# Side-chain swaps in an antibody Fv against TusA

The target was the sulfurtransferase TusA from Pseudomonadota: MHFDRELDVKGLNCPLPILRTKKALAEMSTGEVLHVLATDPGAVKDFEAFARQTGNELLSRSETGKVFEFFLRRK

The starting Fv, numbered sequentially along each chain, was: VH: EVQLVQSGAEVKKPGSSVKVSCKASGGTFDNYFISWVRQAPGQGLEWMGVINPRYGTTNYAQKFQGRVTITADESTSTAYMELSSLRSEDTAVYYCARINIFTAALEYWGQGTLVTVSS VL: NFMLTQPHSVSESPGKTVTISCTRSSGSDDYLPDQWYQQRPGSAPTTVIYEGDERPSGVPDRFSGSIDSSSNSASLTISGLKTEDEADYYCQSLNVINFDVVFGGGTKLTVL

A model of the two together, with the target as the first chain:
């Protein structure tokens, strides 16, 4: 999937993956796509709640091994 | 409505420890962490640390690393802050507050707990 | 590694406008937009601005916030000053590298 910026937050635990994602999206333009890599076991629930609460769109999520991948579109 | 109710005032001797409780009501711990902030008489706000009540994970301000222990009991919606090796400069009002991890704001504050350390 | 600097005190007459500044000591961009808290004597702080410019429910629209990224500063503006606005005001930021919450030193607002 296309993305404009990548953020690697593997090895970080809540709340740092969410907070760094928030910072990265704030630096991006509306419609740009952020690719996030995380290993925090709560990441799926956290990123789903984050997208819902902030209005940034969760385009896709996947898991390969212990790595979660999220694609978020800047509102 | 979210409310944070803290335990009562304490008077402690130097070298002892204090444990302050903070009971949350009117919500869950989802998407909210409990932070501890203190304020010495006539001074500003000083962040001490934070806990994710669901997982028990903590982050402490460097100044308090090694002296502060923050814990939580999700089943009772209660957080605790324990400060050890108390000194007179630890005399302060200690606040708990809920930080919303999506806004980074300390949205709800407890009433504060005065801890007086005197010899 | 950084401080949030606020003026120690500001004063202004009822009905006028005051602006309280909050400046980061370093030019790092690893921080979220500033929050603002009002604290009356003997009371816990309450939030008056979050995310740089948002008001919680119940906060009058005469309270406003702004961010100036080029100067690493935030501002709280209170228009139509009332005597009940007399309080201490704190800015707060959060470092996203290590989850570090930092407060400004506070500003005492006097309404004369």

All structures and binding outcomes here are computed predictions, with no affinity measurements behind them.

Round 1. Swapping F to W at both heavy-chain position 33 and light-chain position 99 was predicted to be deleterious. The tryptophans met the same target residues as the phenylalanines: C14 and P15 for the heavy-chain ring, and P15, L16 and L19 for the light-chain ring. The extra bulk found no new partners, though the contacts did not explain the decline.

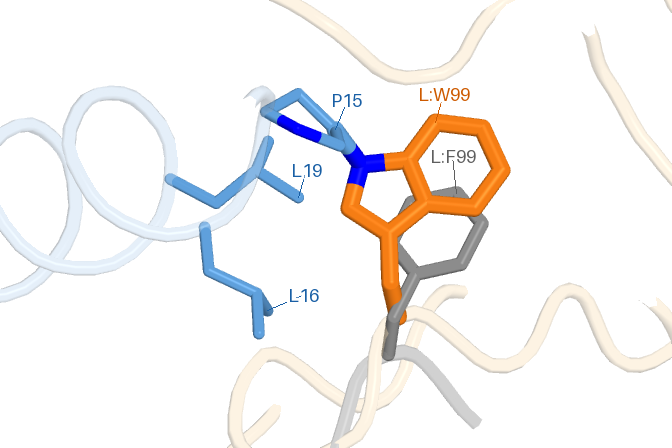
F to W at light-chain position 99, with the old side chain gray, the new one orange and target P15, L16 and L19 blue. In every panel, a dashed line is a polar contact in that particular model; the text follows the consensus of the predictions, so the two can differ.

Round 2. With F to W at heavy-chain position 33 and V to E at light-chain position 96, the design scored below the parent sequence. Heavy-chain W33 again lay against target C14 and P15. Light-chain V96 had nestled against target L19, R20 and K23, with a backbone hydrogen bond to R20, whereas glutamate only grazed L16, L19 and R20. A carboxylate may be poorly suited beside these leucines, but neither swap was tested alone.

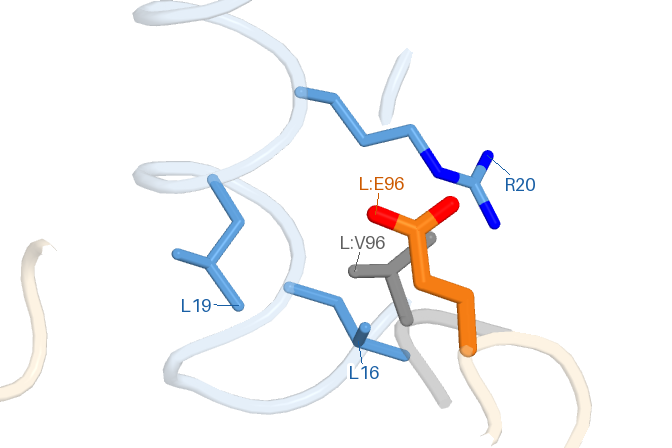
V to E at light-chain position 96 near target L16, L19 and R20, with the old binder overlaid on the new pose.

Round 3. Predicted binding was weaker after F to Q at heavy-chain position 102 and D to E at light-chain position 29. The phenylalanine had covered target I18, A49, F50 and Q53. Glutamine kept the last two and hydrogen-bonded to Q53, but let go of I18 and A49. Light-chain E29 retained a backbone hydrogen bond to target K23 and no longer sat near the like charge of target E27. The lost nonpolar contact probably outweighed these gains.

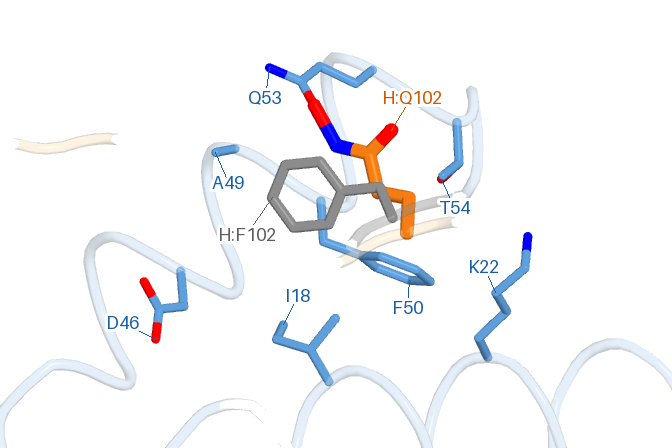
F to Q at heavy-chain position 102, with target I18, K22, D46, A49, F50, Q53 and T54.

Round 4. Two heavy-chain swaps, N to T at position 52 and I to F at position 99, were together predicted to be beneficial. Position 52 only brushed target C14 before and after. At position 99, isoleucine had made no lasting contact, but phenylalanine reached target L19. Light-chain Y31 also settled against L19 and hydrogen-bonded to its backbone, while heavy-chain I101 gained target I18. Better burial of this hydrophobic stretch of helix is a plausible cause, although the threonine may have contributed. Both swaps entered the parent sequence.

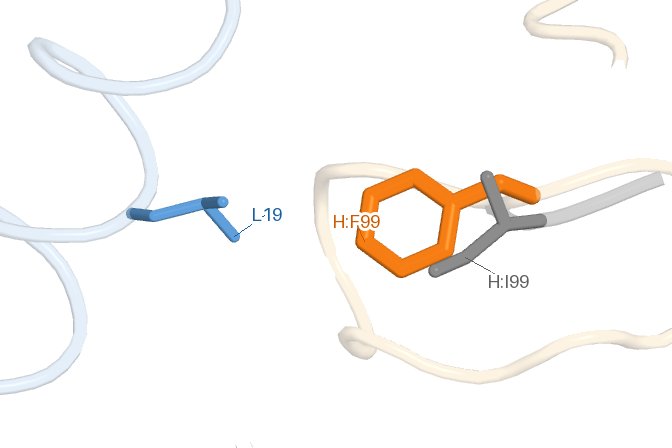
I to F at heavy-chain position 99, with target L19.

Round 5. Combining N to V at heavy-chain position 59 with L to R at light-chain position 94 scored far below the parent sequence. The asparagine had skimmed target C14 and P15, and the leucine had rested on target L19. The new complex could not be modelled reliably, so a penalty for placing charge beside L19 is only a guess.

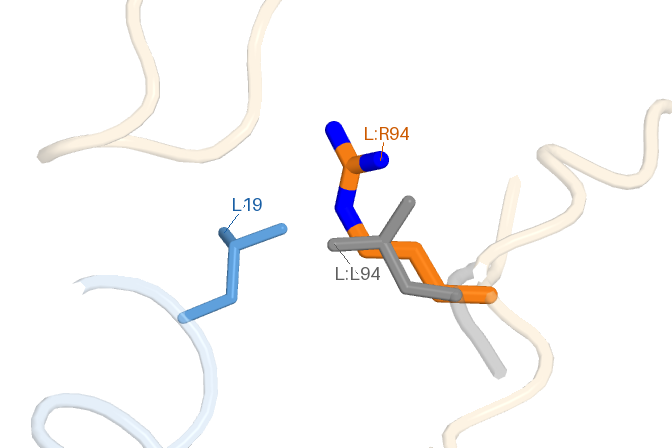
L to R at light-chain position 94, with target L19.

Round 6. Changing F to R at heavy-chain position 102 and S to E at light-chain position 28 weakened predicted binding. Arginine lay along target Q53 and T54, giving up the nonpolar I18, A49 and F50. Light-chain position 28 lost its backbone hydrogen bond to target K23, and light-chain Y31 came away from target L19. A new salt bridge between light-chain D29 and target K23 apparently could not compensate.

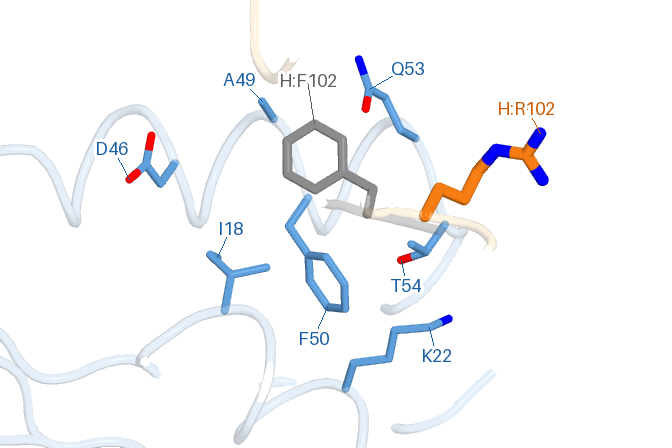
F to R at heavy-chain position 102, with target residues including I18, A49, F50, Q53 and T54.

Round 7. The heavy-chain pair F to V at position 33 and F to G at position 99 was predicted to be deleterious. The first ring had touched target C14 and P15, and the second target L19. Neither replacement held a stable contact, presumably for lack of reach. The neighboring contacts gained in round 4 disappeared too.

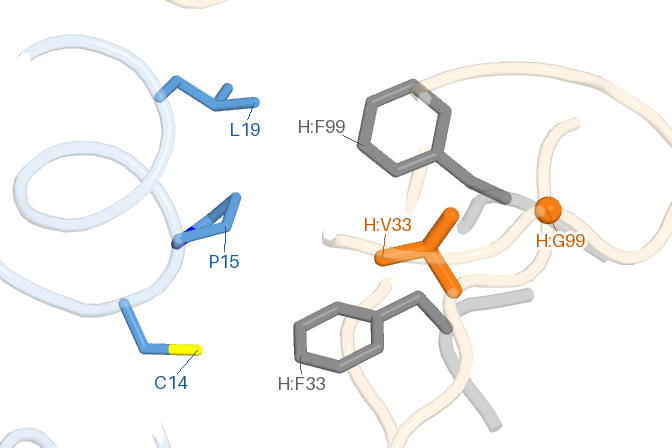
F to V at heavy-chain position 33 and F to G at heavy-chain position 99, with target C14, P15 and L19.

Round 8. A design with R to F at heavy-chain position 54 and F to N at heavy-chain position 99 scored below the parent sequence. Removing the arginine took a positive charge away from target K45, but its replacement found no partner. The small, polar asparagine lost target L19, as did light-chain Y31, again suggesting that the heavy-chain F99 ring helped seat that tyrosine.

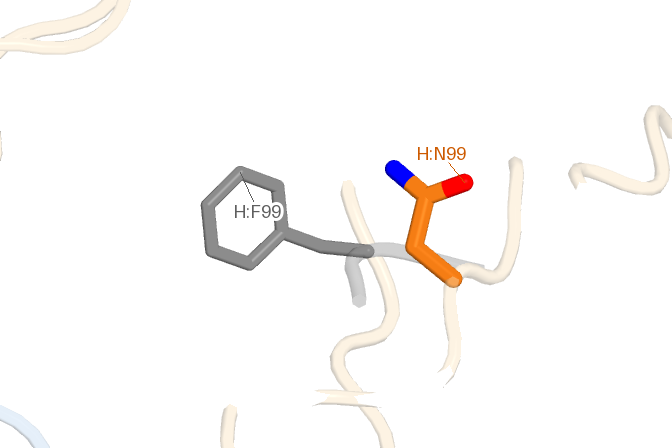
F to N at heavy-chain position 99, with the old binder overlaid on the new pose and no target residue near enough to draw.

Round 9. Swapping F to L at heavy-chain position 102 and F to W at light-chain position 99 gave weaker predicted binding. Leucine held target F50 and Q53 but missed I18 and A49, so hydrophobicity alone seemed insufficient. Tryptophan kept target P15 and L19 but lost L16, and heavy-chain F99 slipped off L19. Both sites may favor the shape of phenylalanine.

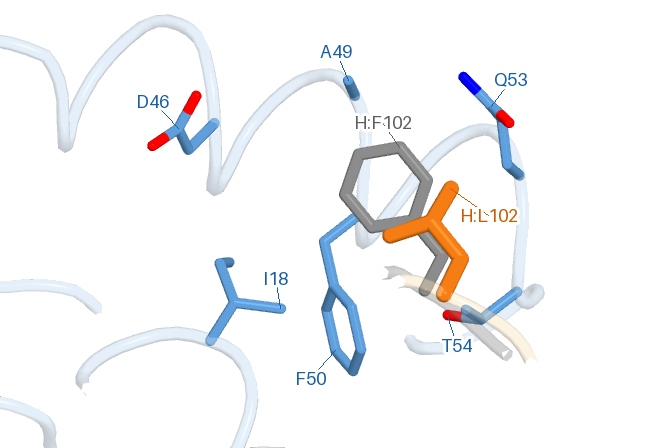
F to L at heavy-chain position 102, with target I18, D46, A49, F50, Q53 and T54.

Round 10. Together, I to W at heavy-chain position 101 and V to E at light-chain position 96 were predicted to be strongly deleterious. Isoleucine had contacted target P15 and I18, whereas tryptophan met C14, P15 and D46. This time the glutamate preserved the contacts with target R20 and added K23. Light-chain Y31, however, lost target L19 and K22, perhaps because the bulky indole shifted how the helix sat.

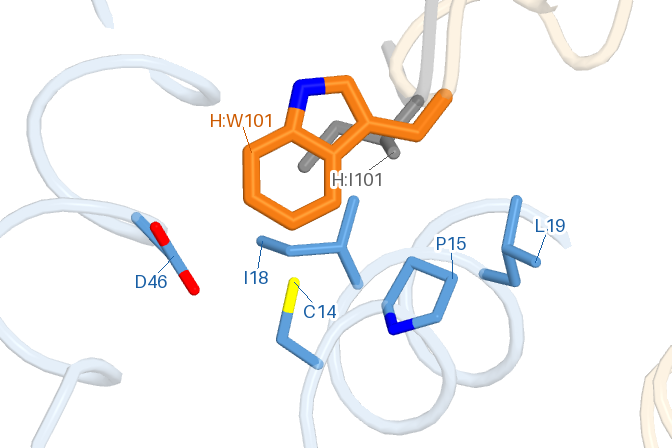
I to W at heavy-chain position 101, with target C14, P15, I18, L19 and D46.

Round 11. With two light-chain swaps, N to G at position 95 and V to I at position 101, predicted binding was stronger. Neither position steadily touched the target before or after. Elsewhere, light-chain E51 gained packing against target K22, and light-chain V96 against target L16. The effect may have been indirect, since glycine allows unusual backbone angles and isoleucine could alter packing within the antibody. Both swaps were carried into the parent sequence.

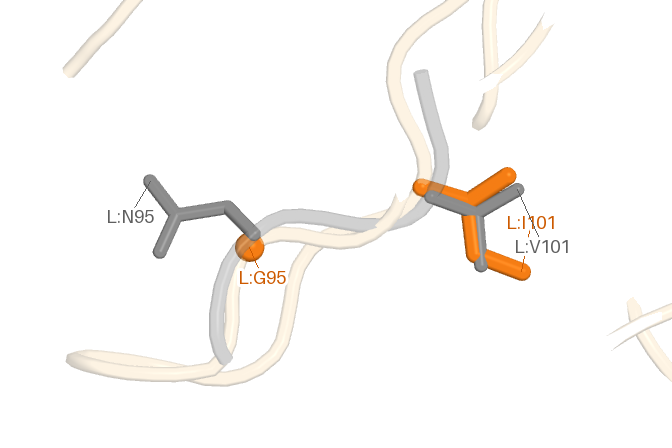
N to G at light-chain position 95 and V to I at light-chain position 101, with no target residue near enough to draw.

Round 12. The combination of N to D at heavy-chain position 31 and I to E at light-chain position 97 was predicted to be roughly neutral, and the parent sequence stayed. Heavy-chain position 31 had no lasting target contact in either form. Light-chain position 97 kept its backbone hydrogen bond to target R20, an interaction that seemed indifferent to the side-chain change.

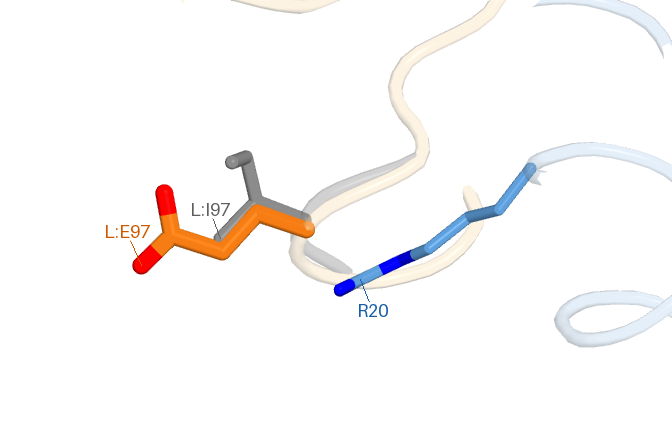
I to E at light-chain position 97, with target R20.

Round 13. Pairing I to E at light-chain position 97 with N to E at light-chain position 98 left predicted binding about the same. The backbone bond to target R20 persisted and position 98 remained unengaged, while heavy-chain F33 lost target P15. Neither glutamate formed a salt bridge with R20, which may explain why the added charge brought nothing. Neither was kept.

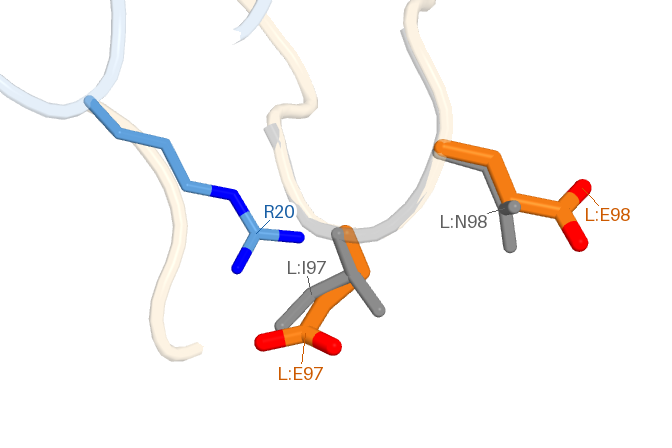
I to E at light-chain position 97 and N to E at light-chain position 98, with target R20.

Round 14. After A to Y at heavy-chain position 104 and D to G at light-chain position 30, the design scored far below the parent sequence. Alanine had only grazed target K22, whereas tyrosine pressed against L19 and K22. Light-chain position 30 stayed in marginal contact with target K23, and the packing gained in round 11 vanished. Tyrosine may have crowded an already filled space, or glycine may have loosened its loop.

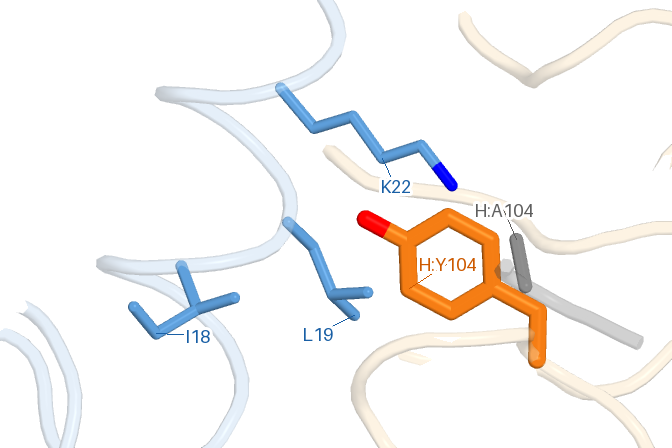
A to Y at heavy-chain position 104, with target I18, L19 and K22.

Round 15. The heavy-chain swaps F to I at position 99 and I to E at position 101 made predicted binding much weaker. Position 99 lost target L19, and glutamate merely skimmed target I18 and L19 where isoleucine had sat against I18. Light-chain Y31 lost its hold on target L19 and K22. Uncovering this nonpolar patch while bringing a charge to it was probably costly.

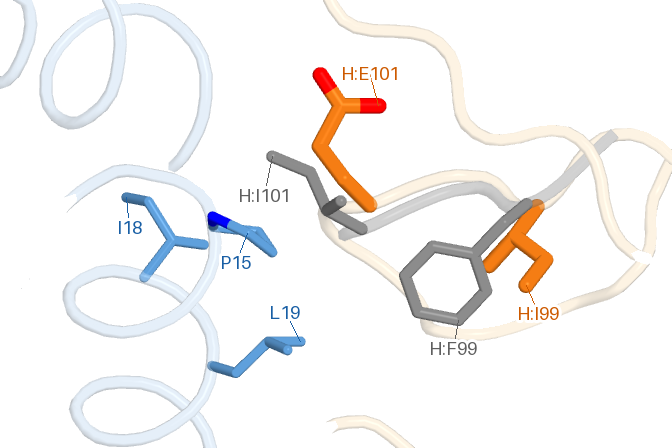
F to I at heavy-chain position 99 and I to E at heavy-chain position 101, with target P15, I18 and L19.

The best design carried heavy-chain T52 and F99 from round 4 and light-chain G95 and I101 from round 11. It scored far above the start, with moderate confidence in its predicted interface.

Its sequence was: VH: EVQLVQSGAEVKKPGSSVKVSCKASGGTFDNYFISWVRQAPGQGLEWMGVITPRYGTTNYAQKFQGRVTITADESTSTAYMELSSLRSEDTAVYYCARFNIFTAALEYWGQGTLVTVSS VL: NFMLTQPHSVSESPGKTVTISCTRSSGSDDYLPDQWYQQRPGSAPTTVIYEGDERPSGVPDRFSGSIDSSSNSASLTISGLKTEDEADYYCQSLGVINFDIVFGGGTKLTVL

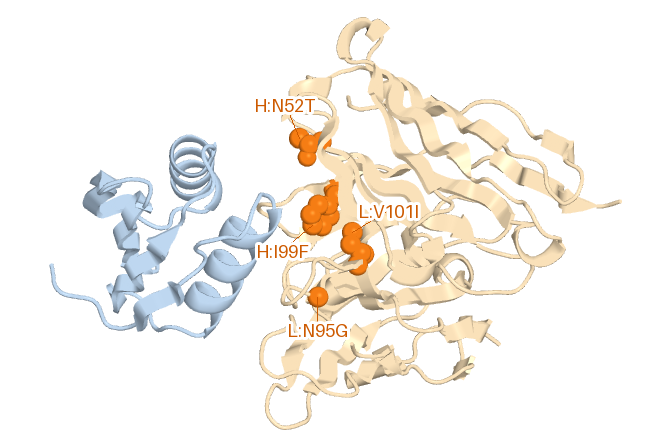
The whole final complex, with the target pale blue, the binder pale orange and side chains that differ from the start as orange spheres.

Against TusA, the predictions favor a closely fitted nonpolar surface around the helix bearing L19. That leucine was enclosed by heavy-chain F99 and light-chain Y31, L94, V96 and F99, a mix of aromatic and aliphatic side chains. They also favor phenylalanine at heavy-chain position 102 to span target I18, A49, F50 and Q53, phenylalanine at heavy-chain position 33 over target C14 and P15, and isoleucine at heavy-chain position 101 against target I18. The modelled polar anchors included a salt bridge from light-chain E51 to target K22, a hydrogen bond from light-chain Y31 to the L19 backbone, and backbone hydrogen bonds from light-chain positions 96 and 97 to target R20.

Because swaps came in pairs, single-position preferences remain inferences. The predictions argue against charge at the nonpolar contacts, shrinking the interface phenylalanines or enlarging them to tryptophan, and bulky rings at heavy-chain positions 101 and 104. They tolerate acidic residues at heavy-chain position 31 and light-chain positions 97 and 98, and they favor keeping light-chain G95 and I101 together, even though neither steadily touched the target.